Biochemist: The feature that catches my eye on this target, a Lar family restriction alleviation protein from Clostridium, is a tryptophan late in the chain. It sits in a helix, close to lysines and a glutamate, so a binder there has to satisfy both grease and charge. The binder is a nanobody, and residues in both chains are numbered sequentially.
The target sequence is MWKMIKDCPFCNGSMELKTTYDTEWVECTKCKIKSHTELGDCYDEGFMCGEYIIPMWNKEVDYIKELKKSRI
The starting nanobody sequence is QVQLQESGGGLVQAGGSLRLSCAASGSTSSIFMMGWYRQAPGKEREFVAGILTLGFEKYADSVKGRFTISRDNAKNTVYLQMNSLKPEDTAVYYCAVALEVYDGDDIFSTDKMDYWGQGTQVTVSS

Predicted complex (target, then binder):
């Protein structure tokens, strides 16, 4: 089972899921950086809010952390 | 080497809109982030909006909700859509890029940018 939303890879702040009518993204509560916006259907029954953006964000966080390791 | 060319500046009445473009050329495959900065006469250059190659965005509080940054990766071009312009938005707007990943709350600070454009003037009349 995955964690919900990984912390910001730049400032370690908590991420918050944001939604509109048909889109979703995550935004850092500390440094205010936001992810790209995905099409979402959070209003459709049987889907979870963040179903698409959260896995993508978590993967991108891991990628950024690996980039930082290679720079040291 | 990366070269940056801004365009789209001009004179506009308060409440109006402008769209700035910044085209990057040269060794662009290594660009990690691109940003817009502005400098009014007698003031320090300040961050306006930035975007990472991965699509992450950040805005200065003074422009959030009015300005939108976007990027066309195929053209290595970043855009700044400026709506609801105010006289206090008057400044020279600079495009900048960075090749390195940094930690912290201020990854778009001016000292982290590796290449700068020449700037384009935006003037908002009341």
């Amino acid at each position: 089972m995955w964690k919900m939303i990984k912390d910001c890879p730049f400032c370690n702040g908590s991420m918050e899921l944001k939604t509109t009518y048909d889109t979703e993204w995550v935004e850092c509560t500390k440094c205010k950086i936001k992810s790209h916006t995905e099409l979402g259907d959070c209003y459709d029954e049987g889907f979870m809010c963040g179903e698409y953006i959260i896995p993508m964000w978590n993967k991108e966080v891991d990628y950024i952390k690996e980039l930082k390791k290679s720079r040291i | 080497q990366v070269q940056l060319q801004e365009s789209g500046g001009g004179l506009v009445q308060a409440g109006g809109s402008l769209r700035l473009s910044c085209a990057a050329s040269g060794s662009t495959s290594s660009i990690f982030m691109m940003g817009w900065y502005r400098q009014a006469p007698g003031k320090e250059r300040e961050f306006v909006a930035g975007i990472l190659t991965l699509g992450f965005e950040k805005y200065a509080d003074s422009v959030k909700g009015r300005f939108t940054i976007s990027r066309d990766n195929a053209k290595n071009t970043v855009y700044l859509q400026m709506n609801s312009l105010k006289p206090e938005d008057t400044a020279v707007y600079y495009c900048a890029v960075a090749l390195e990943v940094y930690d912290g709350d201020d990854i778009f600070s001016t000292d982290k940018m590796d290449y700068w454009g020449q700037g384009t003037q935006v003037t908002v009349s009341s």

Structural biologist: That tryptophan is W57. Keep in mind that everything here, structures and binding outcomes alike, is computed from models of the two proteins together; none of it is measured.

Biochemist: Step 1 makes four swaps in the starting nanobody, which is the current lead: E57T in CDR2, plus E100Q + Y102L + F108R in CDR3. What do the old residues touch, and how would you tag the variant: better, worse or tie?

Structural biologist: The starting complex has no reliably modelled pose, so I can't assign contacts to the old residues. The tag is worse, as a prediction, and the start remains the lead. The variant has no trustworthy pose either, so the model offers no reason, and four swaps made together can't be told apart.

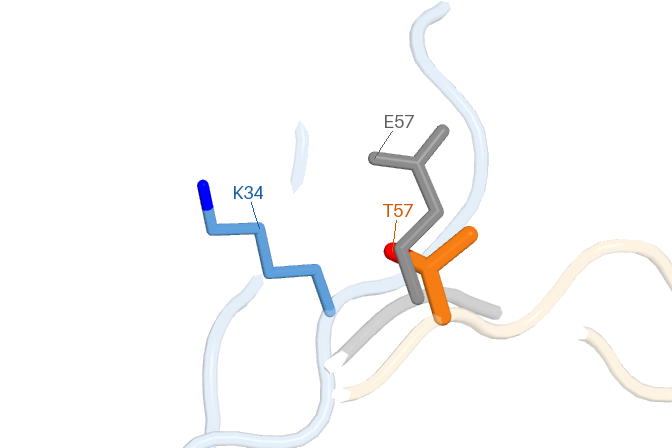
Close-up of E57T from step 1, with the old side chain in gray, the new one in orange and the target's K34 in blue. Dashes in these pictures mark polar contacts in a single prediction; the text counts only contacts that most of the models share.

Biochemist: Step 2 is a single swap in CDR2 of the start, F56M. The old contacts are still undefined. Is predicted binding higher or lower afterwards?

Structural biologist: Higher, by a plain margin in the predictions, so the lead now carries F56M. M56 is modelled against the target's F10, I33, W57 and I64, an oily group. Methionine is nonpolar and flexible, which probably suits such a surface, though without a dependable earlier pose I can't say what F56 was doing.

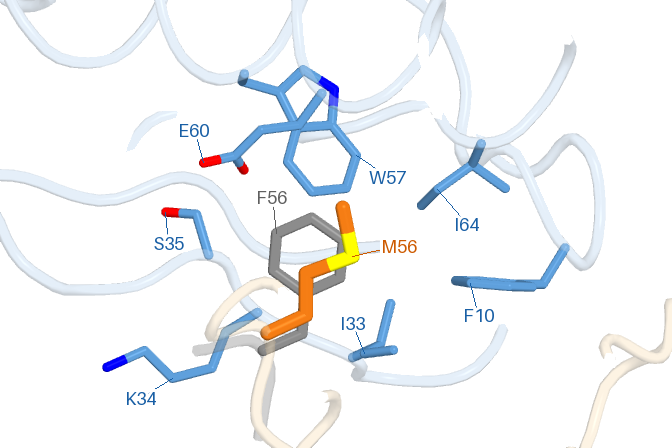
Close-up of F56M, with the target's F10, I33, K34, S35, W57, E60 and I64.

Biochemist: Step 3 swaps E100N in CDR3. In the current lead, E100 only grazes the target's R71. Is the variant predicted to improve on the lead?

Structural biologist: No, it's predicted to be on par, and the lead stays as it is. N100 grazes R71 just as lightly. The swap removes a negative charge near a positive one, yet the contact is probably too slight for that to matter.

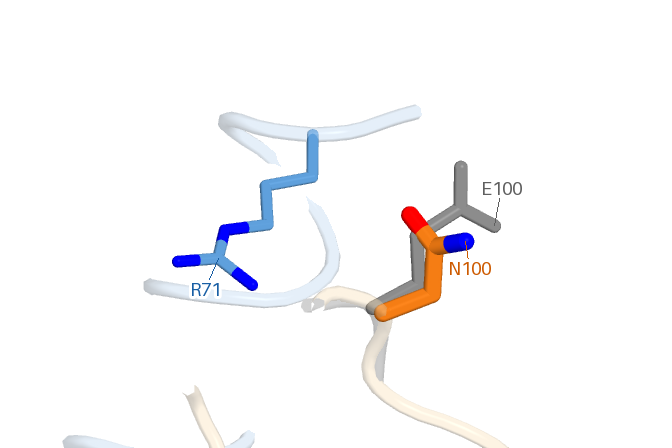
Close-up of E100N, with the target's R71.

Biochemist: Step 4 combines L54Y + E57S + K58F in CDR2 with G104T in CDR3. In the lead, L54 lies against the target's Y63 and I64. E57 forms a salt bridge with K34 and pairs with it backbone to backbone. The K58 side chain hydrogen-bonds to the backbone of C31, and G104 pairs with F10 through backbone. How would you characterise the effect?

Structural biologist: Favourable, and by a large margin: binding is predicted to improve strongly. All four swaps enter the lead, alongside F56M. The nanobody also shifts on the target. Y54 now rests on K59, E60 and Y63, with its backbone bonded to E60. S57 gives up the salt bridge but makes backbone hydrogen bonds to H36. F58 covers I33, K34 and S35, while T104 keeps the backbone pairing with F10. Elsewhere, F32 gains contact with I64, and M56 leaves F10 and I33. The added aromatic surface may help, but the swaps came together with a new pose, so none earns the credit alone.

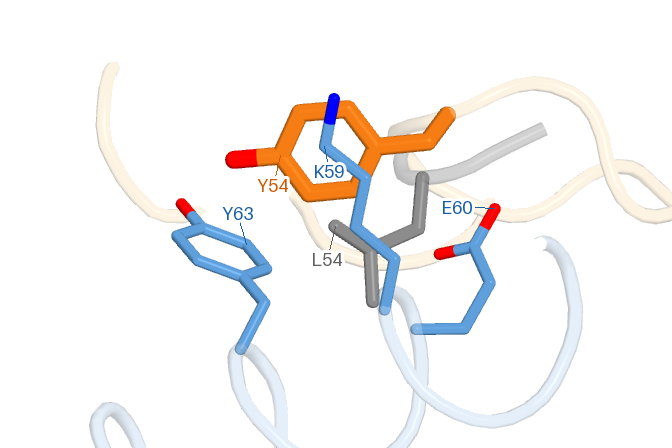
Close-up of L54Y, with the old binder laid onto the new pose and the target's K59, E60 and Y63.

Biochemist: Step 5 takes that lead and swaps F32I in CDR1, T53K + S57E in CDR2 and D103T in CDR3. F32 nestles against the target's F10, I64 and L67. T53 touches Y63 and bonds to E60 through its backbone, S57 has its backbone bonds to H36, and D103 forms a salt bridge with K68. Would this binder be expected to hold on more firmly?

Structural biologist: No, far less firmly, according to the predictions, so the lead is unchanged. I32 reaches only L67, and T103 has no lasting contact, so the salt bridge is gone. K53 and E57 keep their predecessors' contacts, and E57 also leans on H36. T104 loses its pairing with F10. The lost aromatic contact and lost charge pair are both plausible causes, but this step can't separate them.

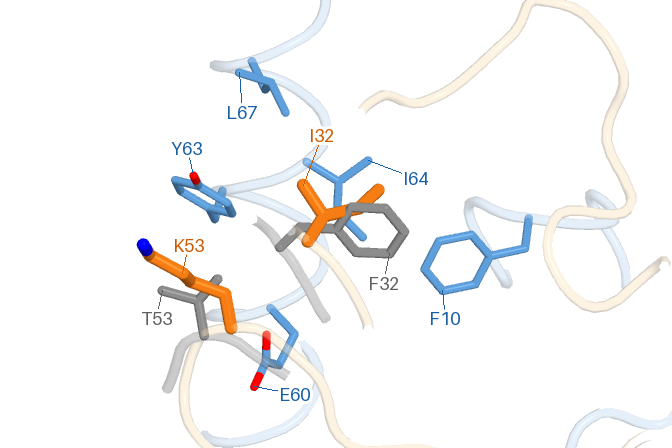
Close-up of F32I and T53K, with the target's F10, E60, Y63, I64 and L67.

Biochemist: Step 6 swaps Y54K in CDR2 and L99I + D103W + T104V in CDR3. In the lead, Y54 covers K59, E60 and Y63 and bonds to E60 through its backbone. L99 makes a backbone hydrogen bond to R71, D103 has its salt bridge to K68, and T104 pairs with F10. Better, worse or tie?

Structural biologist: Worse, and by a lot in the predictions; the lead stands. K54, I99 and V104 all keep the listed contacts of the residues they replace. W103 is the clear change: it trades the salt bridge for contact with P9, F10, C11 and N12. Losing that charge pair may hurt, but with four swaps together that remains a suspicion.

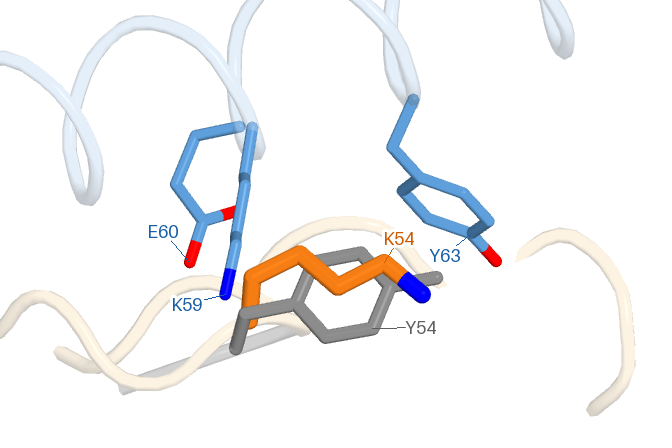
Close-up of Y54K, with the target's K59, E60 and Y63.

Biochemist: Step 7 swaps F32A in CDR1, Y54F in CDR2 and T104V + D105S in CDR3. F32, Y54 and T104 have the contacts we've covered, and D105 lightly brushes C11, K30 and C31. Is predicted binding higher or lower?

Structural biologist: Lower, by a large margin, so the lead stays put. A32 is left with a faint touch on L67. F54 and V104 preserve the earlier contacts, and S105 settles against C31. Nearby, F108 loses I33 while I107 gains it. The small alanine probably leaves the oily patch poorly covered, but the grouped swaps don't prove it.

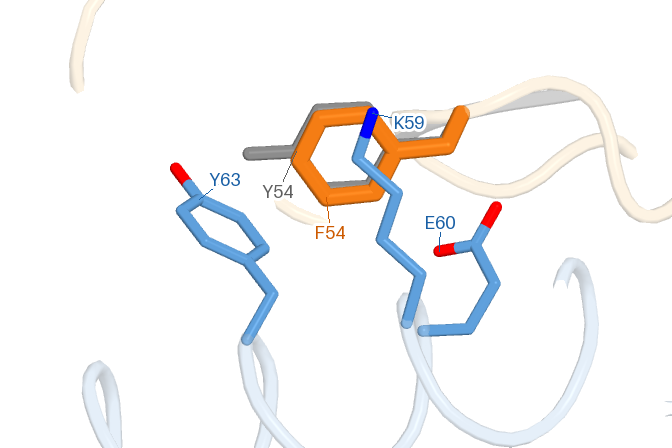
Close-up of Y54F, with the target's K59, E60 and Y63.

Biochemist: Step 8 swaps only K112Y, late in CDR3, where K112 has no lasting contact with the target. Is it predicted to be an improvement over the lead?

Structural biologist: No, it's predicted to be level with the lead, which is kept. Y112 makes no lasting contact either. A side chain away from the interface has little direct say in binding, which fits the result.

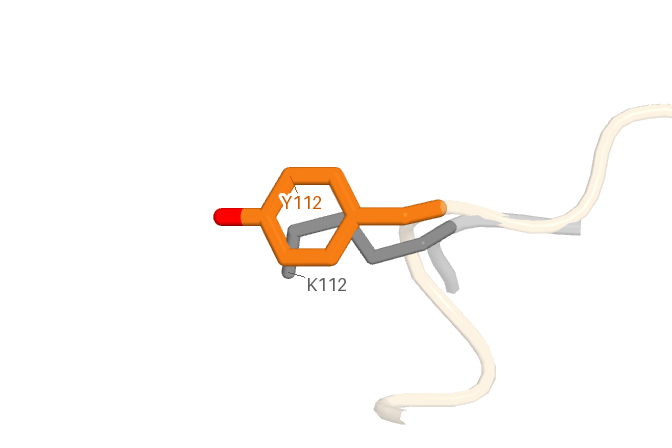
Close-up of K112Y, with no target residue close enough to be drawn.

Biochemist: Step 9 is F108L alone, in CDR3. F108 sits against the target's I33. What is the effect?

Structural biologist: Unfavourable: binding is predicted to suffer badly, and the lead keeps F108. L108 turns up against F10 instead of I33. Other contacts appear, including a salt bridge from the nanobody's D61 to K34, but they don't rescue the prediction. Leucine is smaller and lacks the aromatic ring, so it probably fills this spot less well.

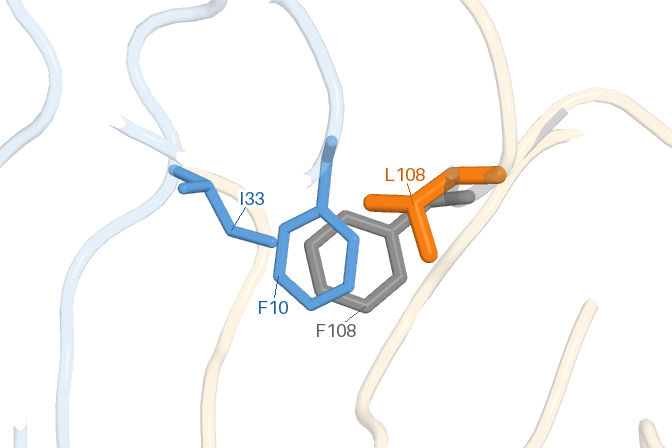
Close-up of F108L, with the old binder laid onto the new pose and the target's F10 and I33.

Biochemist: Step 10 returns to E100N, now on the lead with its changed CDR2 and shifted pose. E100 still only skims R71. Would the nanobody be predicted to hold on more firmly?

Structural biologist: No, about as firmly as before, so the swap isn't carried forward. N100 has the same faint contact with R71. The matching result in both poses suggests that the charge at this edge position counts for little.

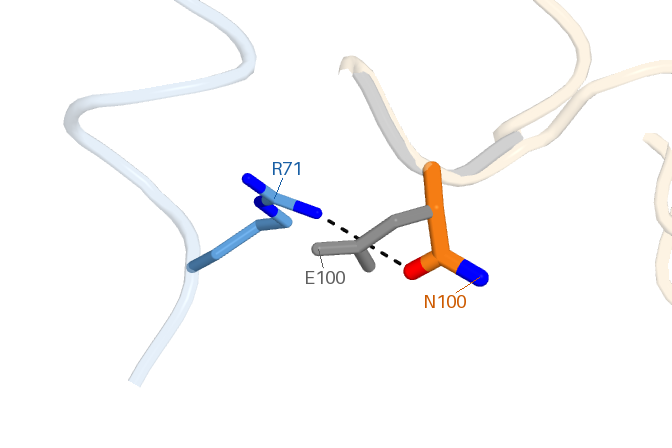
Close-up of E100N on the later lead, with the target's R71.

Biochemist: Step 11 swaps F32I in CDR1, Y54F + M56F in CDR2 and D105P in CDR3. In the lead's present pose, M56 touches S35, H36, I53, M56, W57 and E60 of the target, and its backbone bonds to E60. The other three have the contacts already described. How do you tag it?

Structural biologist: Worse, again by a large predicted margin, and the lead is unchanged. I32 keeps only I64 of its three partners. F54 holds its contacts, F56 keeps those of M56 and adds V26, and P105 just reaches C31. Reduced coverage by I32 is a reasonable suspect, but the other swaps could contribute.

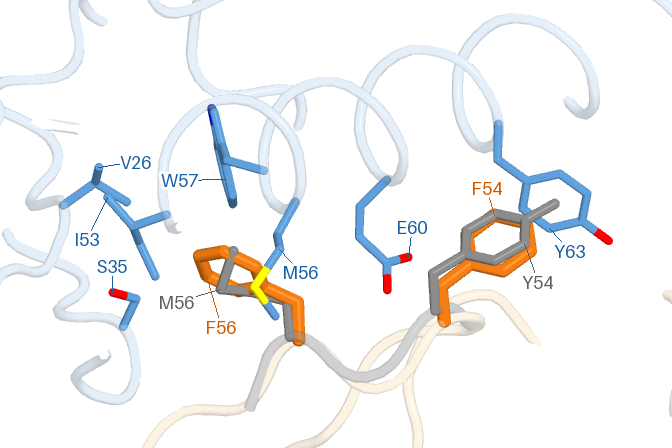
Close-up of M56F and Y54F, with the target's V26, S35, I53, M56, W57, E60 and Y63.

Biochemist: Step 12 is D105F by itself, in CDR3. D105 has only light contact with C11, K30 and C31. Is predicted binding higher or lower?

Structural biologist: Neither; it's essentially the same, and the lead keeps D105. F105 does lie more fully against C11 and C31. That extra contact brings no predicted gain, and the contacts alone don't say why.

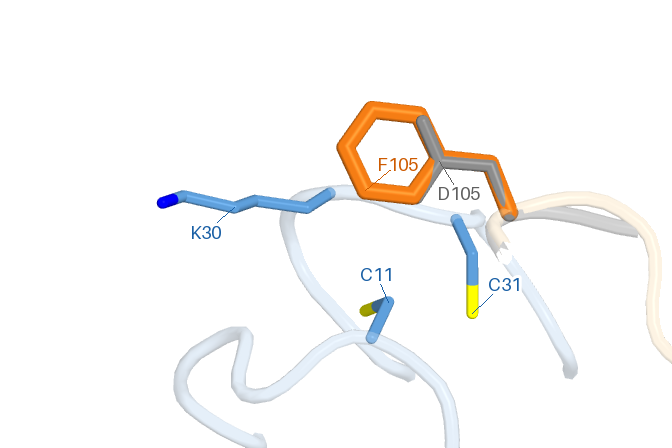
Close-up of D105F, with the target's C11, K30 and C31.

Biochemist: Step 13 swaps V101Q in CDR3. V101 is tucked against F10, I64 and K68. Is the variant predicted to improve on the lead?

Structural biologist: No, it's a large step backward in the predictions, and V101 stays in the lead. Q101 merely grazes L67, and the whole pose shifts. T53 loses its backbone bond to E60, and M56 loses S35. A polar amide is probably a poor replacement for valine beside F10 and I64.

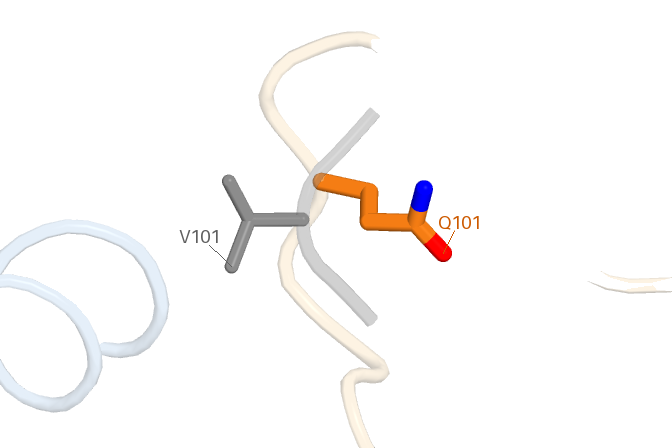
Close-up of V101Q, with the old binder laid onto the new pose and no target residue close enough to be drawn.

Biochemist: Step 14 is T53R alone, in CDR2. T53 touches Y63, and its backbone bonds to E60. How would you characterise the effect?

Structural biologist: Neutral: predicted binding is unaltered, so T53 remains in the lead. R53 keeps both contacts and adds a hydrogen bond to Y63. The extra bond doesn't register as a gain, and the contacts don't explain why.

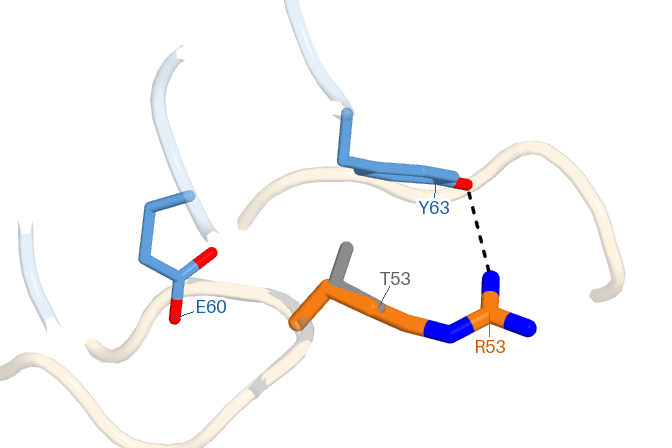
Close-up of T53R, with the target's E60 and Y63.

Biochemist: Step 15 isolates M56F, with M56 in the broad set of contacts around W57 that we described. Would this nanobody be expected to hold the target more firmly?

Structural biologist: No, less firmly, by a plain margin in the predictions, and the lead keeps M56. F56 retains every listed contact and even adds V26, so the contacts don't explain the loss. Phenylalanine is more rigid than methionine and may fit less comfortably, but that's only an inference.

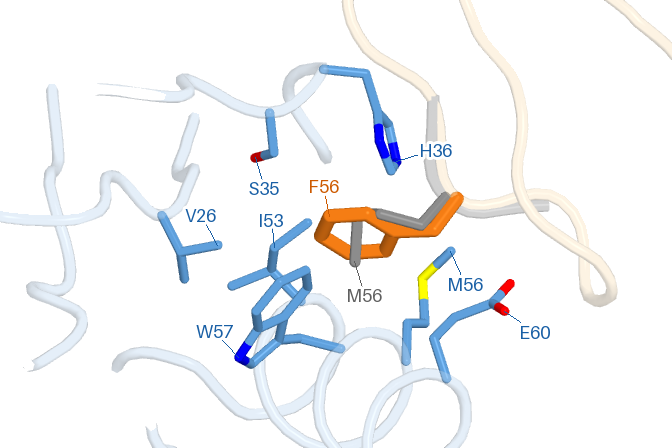
Close-up of M56F, with the target's V26, S35, H36, I53, M56, W57 and E60.

Biochemist: Step 16 swaps L99A in CDR3. L99 contributes a backbone hydrogen bond to R71. Better, worse or tie?

Structural biologist: Tie, as predicted, so the lead is unchanged. A99 has no lasting contact, and even the backbone bond to R71 disappears. That bond is probably a minor contributor.

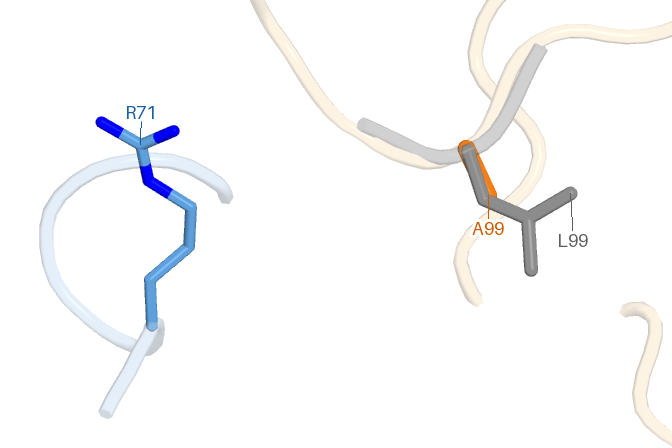
Close-up of L99A, with the target's R71.

Biochemist: No steps remain, so which design is the overall best?

Structural biologist: The lead from step 4, which carries F56M + L54Y + E57S + K58F + G104T. It's predicted to bind far better than the start, and its modelled interface is moderately confident.
The final nanobody sequence is QVQLQESGGGLVQAGGSLRLSCAASGSTSSIFMMGWYRQAPGKEREFVAGILTYGMSFYADSVKGRFTISRDNAKNTVYLQMNSLKPEDTAVYYCAVALEVYDTDDIFSTDKMDYWGQGTQVTVSS

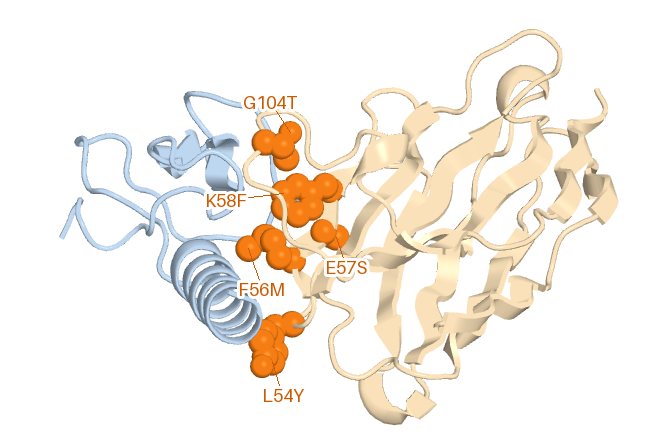
The whole final complex, with the target in pale blue, the binder in pale orange and the side chains that differ from the start as orange spheres.

Biochemist: So what does this target want from a binder?

Structural biologist: The predictions favor greasy side chains where the target is greasy. The clearest evidence comes from single swaps. Position 101 wants a nonpolar residue such as valine beside F10 and I64, not a polar glutamine. Position 108 wants phenylalanine against I33, not the smaller leucine. Position 56 favors methionine over phenylalanine around W57, in both steps that test that pair alone.

Biochemist: And the positions that only changed in groups?

Structural biologist: Those lessons are softer. F32 covers F10, I64 and L67, and every group that replaces it with isoleucine or alanine is predicted to do far worse, so a large aromatic looks wise. D103 pairs with K68, and both groups that remove its negative charge also fall far behind. Y54, S57, F58 and T104 arrived together, so their separate worth is unknown. Y54 and F58 offer aromatic surface, while S57 and T104 contribute through backbone bonds.

Biochemist: Where is there freedom, and what should a designer avoid?

Structural biologist: Positions 53, 99, 100, 105 and 112 each tolerate the one replacement tested alone, so they look like places to adjust other properties. Avoid putting polar groups into the oily patch, trimming the aromatic at 108, or giving up the charge pair with K68 without good reason. And don't judge a swap by contacts alone: D105F and T53R add some without a predicted gain, and M56F adds one yet is predicted to bind less well.